# Antibody recognition of a BolA family transcriptional regulator

The target is a BolA family transcriptional regulator from Gammaproteobacteria.

Target sequence: MTDNEIIELIQAELPDARVRPDGEGCNFRIAVTSDAFVGKSLLQQHQILNRILKPALESGELHAVTYDTRTPDS

Starting antibody Fv, numbered sequentially along each chain: VH: QVQLVQSGAEVKKPGSSVKVSCKASGYTFTTFVINWVRQAPGQGLEYLGIIFSFIGSANYNEKFKGRVTITADKSTSTAYMELSSLRSEDTAVYYCAREEPQTDGGGLPLAVWGQGTMVTVSS VL: DVVMTQSPLSLPVTLGQPASISCRSSQSPLYSNGNAYYYWFQQRPGQSPRRLIYQISNLDSGVPDRFSGSGSGTDFTLKISRVEAEDVGVYYCMQIVGSLRTFGQGTKLEIK

Co-folded model of the target and the binder:
């Protein structure tokens, strides 16, 4: 997948998200800052992204992903 | 320039299905997200759903889930919207519209619209 | 569910006079980055909708500067400083909250 494709998937559900993908092919580290993470545990934050990216993960277009999630004030 | 060209008008009987096409040009279709919106005569705009063309995944407005299917064909740069079990209240102009390419800070939805496809459901 | 309420639904205006269209959301769309995902669309007779304004107040390319958007909280406004004949049509507000895209009912602008 490309950086822009990852950004589009996330921003279609989280319009406020700042998204910085880093990787190639199916292996990415994805930094995401969003209000959706406020008041949520790290596990809950990562579950939000896994739900959003589920179609790409299940198809194998993403395989090895690591999330760096932040709230806007962090 | 990005353009969205839709298939021609259709007249359908109640209980049948319609499939509207939306062909994208000017950019690689596989990098774009296509929305579907309809407008009944004399009425406002109503969102149907969205296709992420690069992975072939669609999300739907819950009102239409079960009757609407949104798909894409990467090889022809074409998105499709199929509506089944047609009723007279499904008479509308159906539009496709795309997101703009990403810019700094947030999404820019519904930037480019197709010309619309009139679907008439009558007995 | 998000409800978008436009006012007025019908707006007859004399050429050269200002026009104002209000939109109220049942939910505040303001995010901590200072953005609100409110949009304004124009639909001229017989045409597809056209985006005029994105994220409250930013004019799209090619939109005349007599159009402006403003708002805060749940109340948002589209203004036309001097109405021209080409401005006839229906105007829609739209809000994005998560993945939901919700339109107002529309305001029909007509020349008196």
């Amino acid at each position: 997948m490309t950086d822009n494709e990852i950004i589009e998937l996330i921003q279609a559900e989280l319009p406020d998200a700042r998204v910085r993908p880093d990787g190639e092919g199916c292996n990415f580290r994805i930094a995401v800052t969003s209000d959706a993470f406020v008041g949520k545990s790290l596990l809950q934050q990562h579950q939000i992204l896994n739900r959003i990216l589920k179609p790409a993960l299940e198809s194998g277009e993403l395989h090895a992903v690591t999330y760096d999630t932040r709230t806007p004030d962090s | 320039q990005v353009q969205l060209v839709q298939s021609g008008a259709e007249v359908k009987k109640p209980g049948s299905s319609v499939k509207v096409s939306c062909k994208a040009s000017g950019y690689t279709f596989t990098t774009f997200v296509i929305n579907w919106v309809r407008q009944a005569p004399g009425q406002g705009l109503e969102y149907l759903g969205i296709i992420f063309s690069f992975i072939g995944s669609a999300n739907y407005n819950e009102k239409f889930k079960g009757r609407v299917t949104i798909t894409a064909d990467k090889s022809t740069s074409t998105a499709y919207m199929e509506l089944s079990s047609l009723r007279s209240e499904d008479t509308a102009v159906y539009y496709c519209a795309r997101e703009e390419p990403q810019t700094d800070g947030g999404g820019l939805p519904l930037a480019v619209w197709g010309q619309g496809t009139m679907v008439t459901v009558s007995s | 569910d998000v409800v978008m309420t436009q006012s007025p639904l019908s707006l007859p205006v004399t050429l050269g006079q200002p026009a104002s269209i209000s939109c109220r959301s049942s939910q505040s769309p303001l995010y901590s980055n200072g953005n609100a995902y409110y949009y304004w669309f124009q639909q001229r007779p017989g045409q597809s909708p056209r985006r005029l304004i994105y994220q409250i107040s930013n004019l799209d390319s090619g939109v005349p500067d007599r159009f402006s958007g403003s708002g805060s909280g749940t109340d948002f406004t589209l203004k036309i400083s001097r109405v021209e004949a080409e401005d006839v049509g229906v105007y829609y507000c739209m809000q994005i909250v998560g993945s939901l895209r919700t339109f107002g009912q529309g305001t029909k602008l007509e020349i008196k």

All structures and binding changes described here are computed predictions, not laboratory measurements.

## The heavy-chain CDR3 loop

The first candidate combines heavy-chain E99F with light-chain S99G. The glutamate has no stable contact with the target, while the serine rests against target E13. Predicted binding is improved, and this becomes the running best. The phenylalanine lies against target E8, Q11 and A12, and the glycine only grazes E13. The antibody shifts, losing hydrogen bonds to target E13 and D35 but gaining backbone hydrogen bonds from heavy-chain G105 and G107 to target Q11 and P15, respectively. An aromatic ring plausibly suits this acidic helix better than a carboxylate, although neither mutation is tested alone.

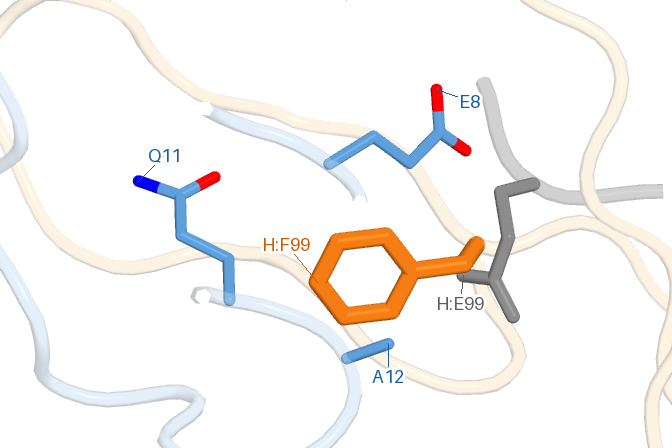
Heavy-chain E99F beside target E8, Q11 and A12, with the old side chain gray, the new one orange and target residues blue. Here and below, any dashes link polar atoms that lie close in one sampled model; the text counts only contacts that most of the models share.

Next comes heavy-chain P101G/G105T. The proline contacts target I7 and E8, and the glycine backbone bonds to target Q11. The pair is predicted to diminish binding greatly. No reliable binding pose emerges, so contacts cannot show which mutation is responsible.

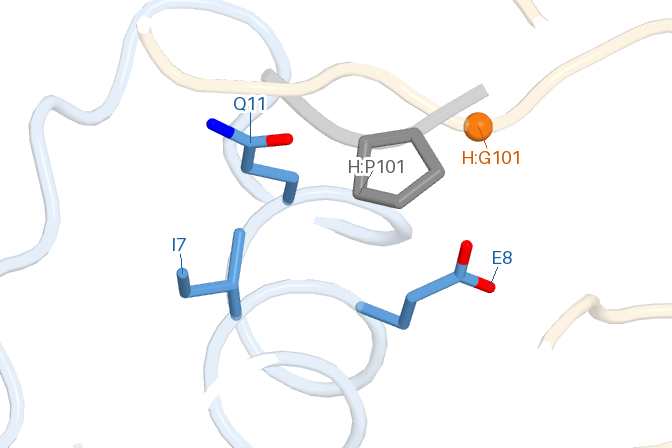
Heavy-chain P101G with target I7, E8 and Q11.

Heavy-chain G107I replaces the glycine whose backbone bonds to that of target P15. Predicted binding is reduced. The antibody moves, leaving the isoleucine without a lasting contact and separating heavy-chain F99 from target Q11 and A12, though light-chain S32 gains hydrogen bonds to target D35. A branched side chain may prevent the loop from approaching closely.

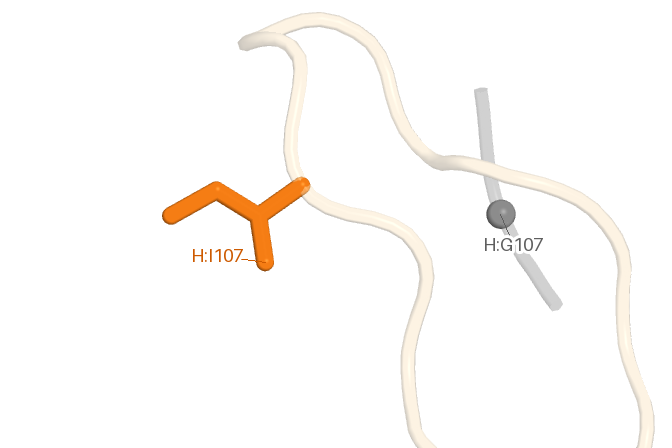
Heavy-chain G107I, with the old binder overlaid on the new pose and no target residue near enough to draw.

## Aromatic contacts with the helix and adjoining loop

Heavy-chain F52R/F99L removes the rings that cover target L9 and A12 (from position 52) and target E8, Q11 and A12 (from position 99). The change is predicted to be damaging. Arginine keeps L9 and leucine keeps E8 and Q11, but neither reaches A12. Covering this small alanine may require a broad side chain, though the individual effects remain unresolved.

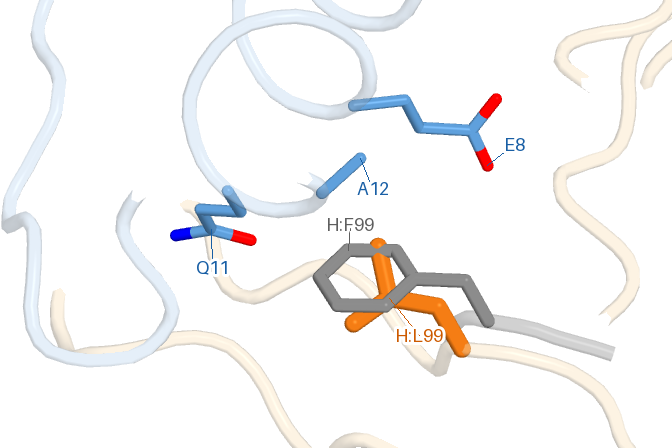
Heavy-chain F99L with target E8, Q11 and A12.

Heavy-chain F54Q puts an amide in place of a ring that sits against target M1, E5 and L9. Predicted binding is sharply reduced, and the antibody cannot be placed with confidence. Glutamine is probably a poor partner for the nonpolar methionine and leucine.

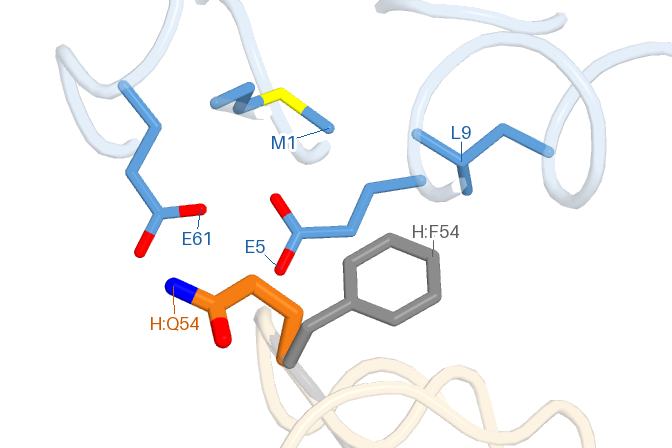
Heavy-chain F54Q near target M1, E5, L9 and E61.

In light-chain S32V/Y37N, the original serine has no persistent contact, whereas the tyrosine leans on target P15 and D16 and hydrogen-bonds to D16. This candidate is predicted to be highly damaging. Valine just brushes target V38, and asparagine retains only P15. Losing the tyrosine's reach to D16 is a likely cause, but the valine may contribute.

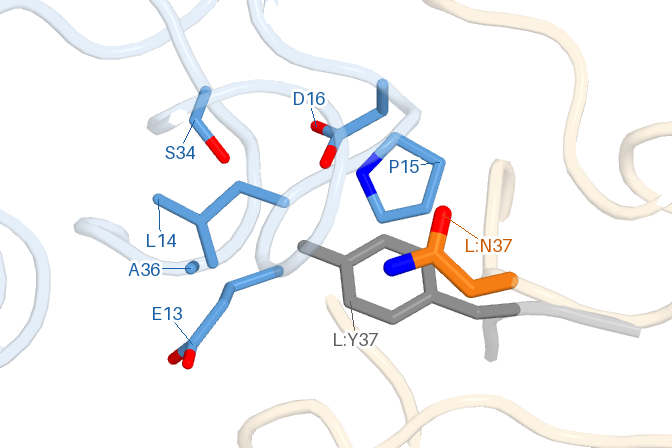
Light-chain Y37N with target residues including L14, P15 and D16.

## The heavy-chain CDR2 loop

Heavy-chain S57M lengthens a small residue that touches target P55. It is predicted to diminish binding. Methionine touches the same proline and finds no new partner, so the contacts leave the loss unexplained.

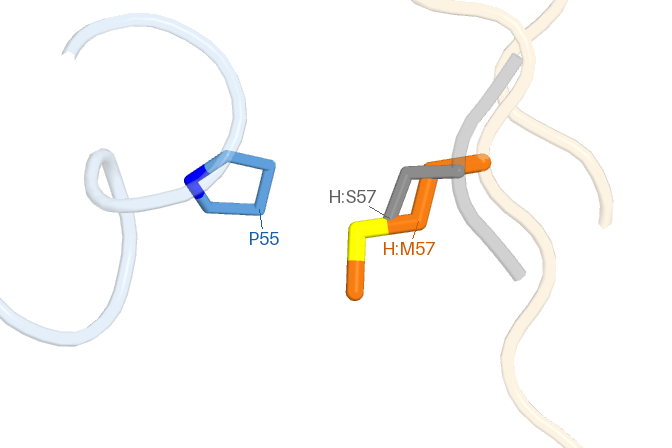
Heavy-chain S57M beside target P55.

Nearby, heavy-chain I55D changes a side chain nestled against target L9, P55 and A56. A large reduction in binding is predicted, with no dependable pose. Aspartate presumably gives up hydrophobic packing while bringing negative charge close to target E61.

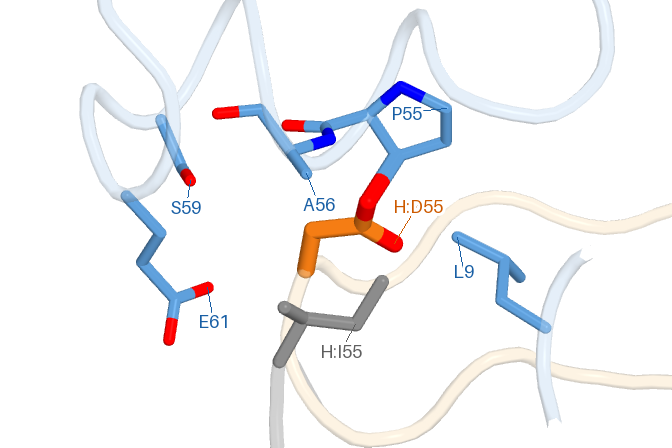
Heavy-chain I55D among target L9, P55, A56, S59 and E61.

Another candidate joins heavy-chain F54M to light-chain G98R. The phenylalanine covers target M1, E5 and L9, and the glycine lightly touches target E13. Together the mutations are predicted to be severely damaging, and the complex has no trustworthy arrangement. Alongside heavy-chain F54Q, this suggests that even a flexible hydrophobic residue may not replace the ring, although the bulky arginine could also be responsible.

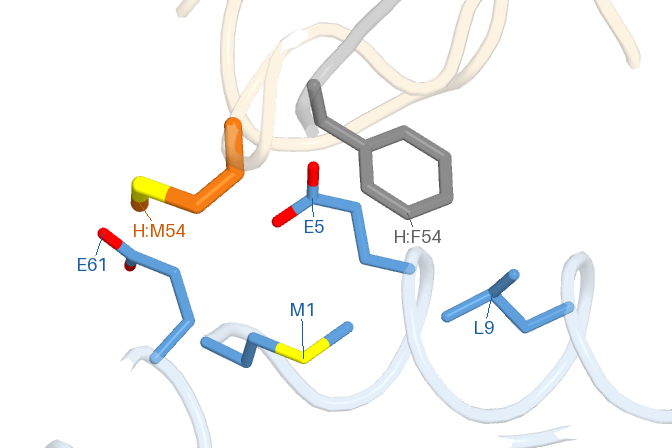
Heavy-chain F54M near target M1, E5, L9 and E61.

## Around target Q11, P15 and D16

Heavy-chain G106P/L110P introduces prolines into CDR3. The glycine skims target Q11, P15, D16 and A17, while the leucine has no regular partner on the target. Predicted binding is greatly reduced, and the pose becomes uncertain. Proline restricts the backbone and removes its amide hydrogen, so either mutation might distort the loop.

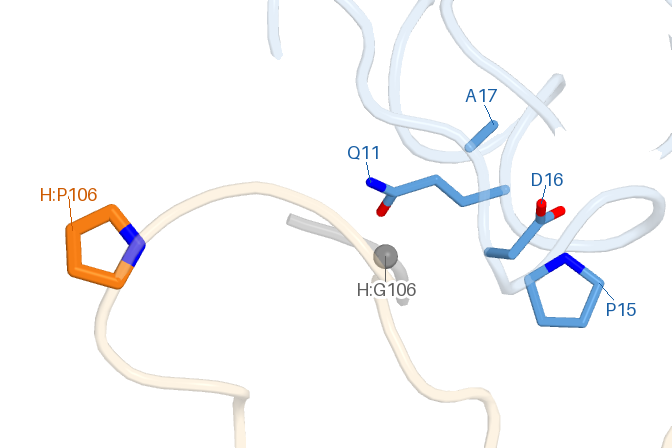
Heavy-chain G106P overlaid on the earlier pose, with target Q11, P15, D16 and A17.

Heavy-chain G107I is then paired with light-chain N35K. The glycine provides the backbone bond to target P15, and the asparagine makes no sustained contact. The combination is predicted to diminish binding. In the shifted pose, isoleucine only grazes target E8 and Q11, lysine finds no stable partner, and heavy-chain F99 again loses target Q11 and A12. The result resembles that of the isoleucine alone, suggesting that the added positive charge offers little compensation.

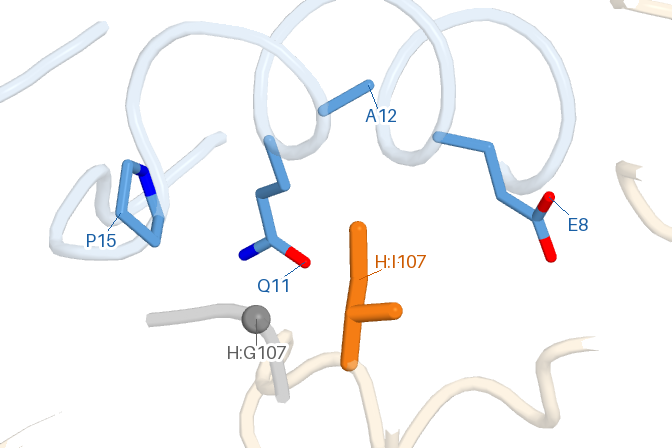
Heavy-chain G107I with target E8, Q11, A12 and P15.

Light-chain Y37R exchanges the tyrosine that contacts target P15 and hydrogen-bonds to D16. Predicted binding is much reduced, and no convincing pose is found. Arginine could in principle pair with the aspartate, but this result and the earlier asparagine candidate both suggest that a ring against the proline matters.

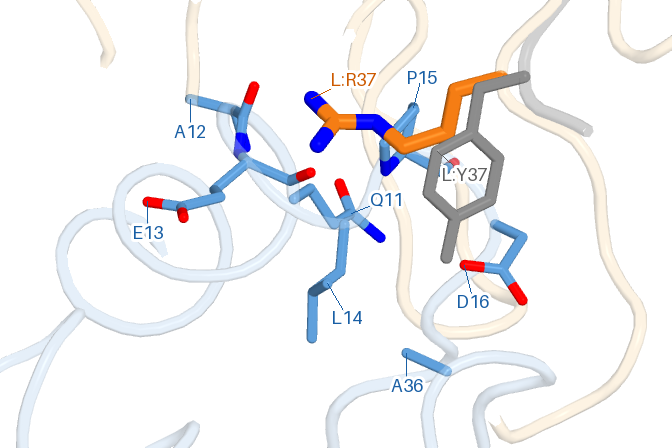
Light-chain Y37R overlaid on the earlier pose, with target Q11 through D16 and A36.

Heavy-chain G106P alone alters the glycine lying loosely along target Q11, P15, D16 and A17. It is predicted to boost binding and joins the first candidate's mutations in the running best. Proline still only skims Q11, P15 and D16. Elsewhere, light-chain Y37 gains contact with target L14, and light-chain Q55 loses a hydrogen bond to target P15. The benefit may come from stiffening the loop in a suitable shape. The earlier loss with heavy-chain G106P/L110P therefore points to L110P, alone or in combination.

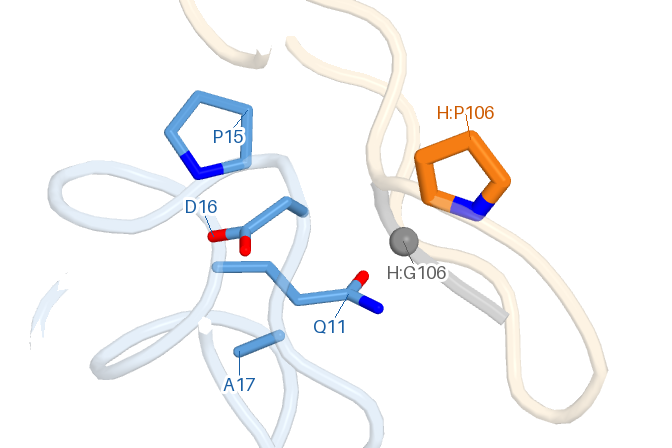
Heavy-chain G106P with target Q11, P15, D16 and A17.

With that proline next door, heavy-chain G107I again replaces the glycine bonded to the backbone of target P15. Here it is predicted to be very damaging. Isoleucine does settle against target Q11 and P15, but the backbone bond disappears, as do contacts from heavy-chain T31 to target E5 and from light-chain A36 to target D16. Every candidate carrying this isoleucine loses the bond, and side-chain packing apparently cannot replace it.

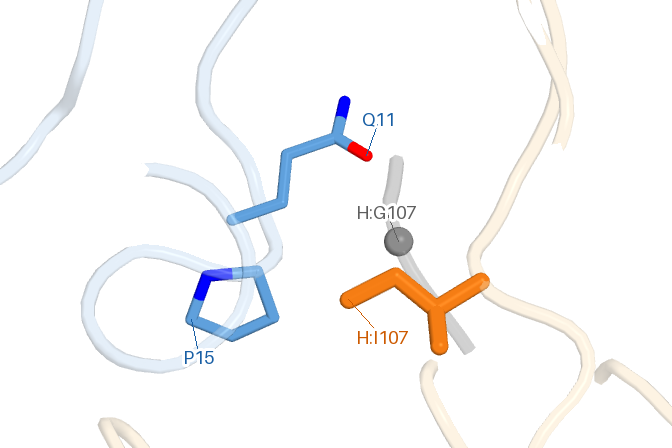
Heavy-chain G107I beside target Q11 and P15.

## Heavy-chain CDR3 and CDR1 along the helix

Heavy-chain P101G, now without a partner mutation, removes a proline resting on target E8. It is predicted to be advantageous and is carried into the running best. Glycine touches target E8 and Q11 only lightly, and heavy-chain F54 loses a contact with E8, so contacts do not account for the gain. Extra backbone freedom may let the loop settle more comfortably. Suspicion for the earlier loss with heavy-chain P101G/G105T falls on the threonine, although that candidate also lacked heavy-chain P106.

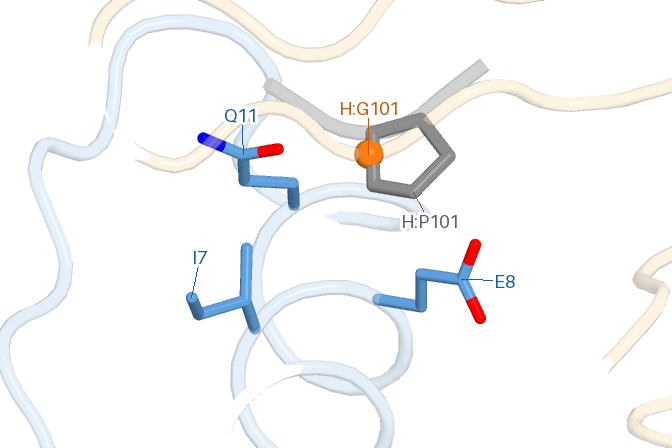
Heavy-chain P101G near target I7, E8 and Q11.

Heavy-chain P109G makes the same exchange at a proline with no consistent target contact. Predicted binding is strongly reduced. The glycine likewise has no stable partner, but the antibody shifts: heavy-chain F99 leaves target Q11 and A12, and heavy-chain Q102 loses its backbone bond to Q11. New hydrogen bonds to target P15 and D35 do not make up the difference. This proline probably supports the loop shape that positions other residues.

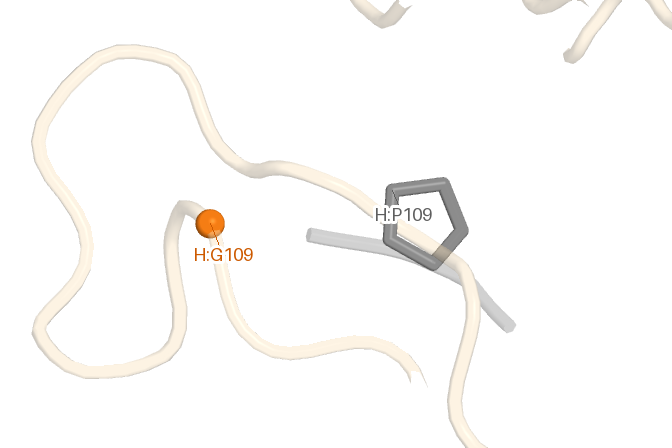
Heavy-chain P109G, with the old binder overlaid on the new pose and no target residue within drawing range.

Heavy-chain T31S/G105T alters a threonine that touches target E5 and hydrogen-bonds to E8, along with the glycine whose backbone bonds to target Q11. The mutations are predicted to diminish binding substantially. The pose changes, serine merely brushes E8, and the new threonine has no lasting contact. Both candidates containing heavy-chain G105T fare very poorly, which suggests a need for glycine there, though neither isolates the mutation.

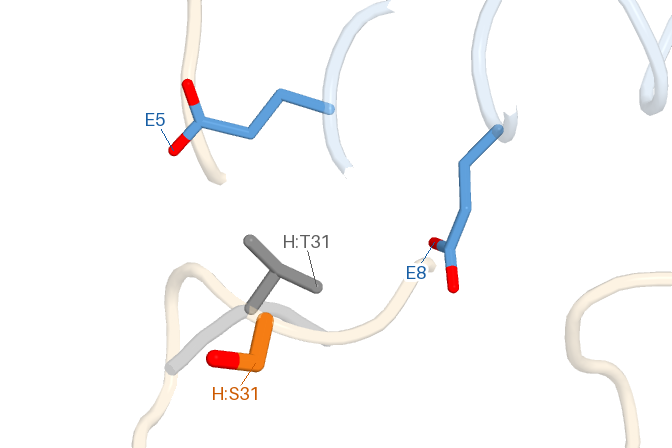
Heavy-chain T31S beside target E5 and E8.

## The interface as a whole

The best design overall carries heavy-chain E99F/P101G/G106P and light-chain S99G. Its predicted binding is greatly improved over the start, and its interface is modelled with confidence.

Final sequence: VH: QVQLVQSGAEVKKPGSSVKVSCKASGYTFTTFVINWVRQAPGQGLEYLGIIFSFIGSANYNEKFKGRVTITADKSTSTAYMELSSLRSEDTAVYYCARFEGQTDGPGLPLAVWGQGTMVTVSS VL: DVVMTQSPLSLPVTLGQPASISCRSSQSPLYSNGNAYYYWFQQRPGQSPRRLIYQISNLDSGVPDRFSGSGSGTDFTLKISRVEAEDVGVYYCMQIVGGLRTFGQGTKLEIK

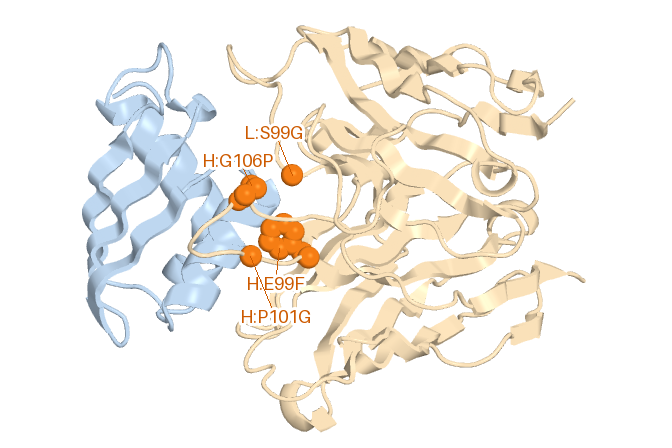
The final complex, with the target pale blue, the binder pale orange and side chains that differ from the start as orange spheres.

The predictions favor aromatic and hydrophobic cover for the target's first helix, acidic though it is. Heavy-chain F52, F54, I55 and F99 provide this around target M1, E8, L9 and A12, with heavy-chain T31 adding a hydrogen bond to E8. On the adjoining target loop, light-chain Y37 supplies both a ring against P15 and a hydrogen bond to D16. Candidates that trade these rings or the isoleucine for charged or small polar residues have lower predicted binding, and at heavy-chain position 57 serine is preferred to methionine.

In heavy-chain CDR3, the predictions favor a backbone able to hydrogen-bond to target Q11 and P15, with glycine rather than branched residues at positions 105 and 107. Stiffness must be judged site by site in this loop: proline is favored at 106 and 109, glycine is preferred at 101, and proline is best avoided at 110. Above all, the predictions favor keeping this loop seated on target Q11, A12 and P15, even when a shifted pose offers new contacts elsewhere.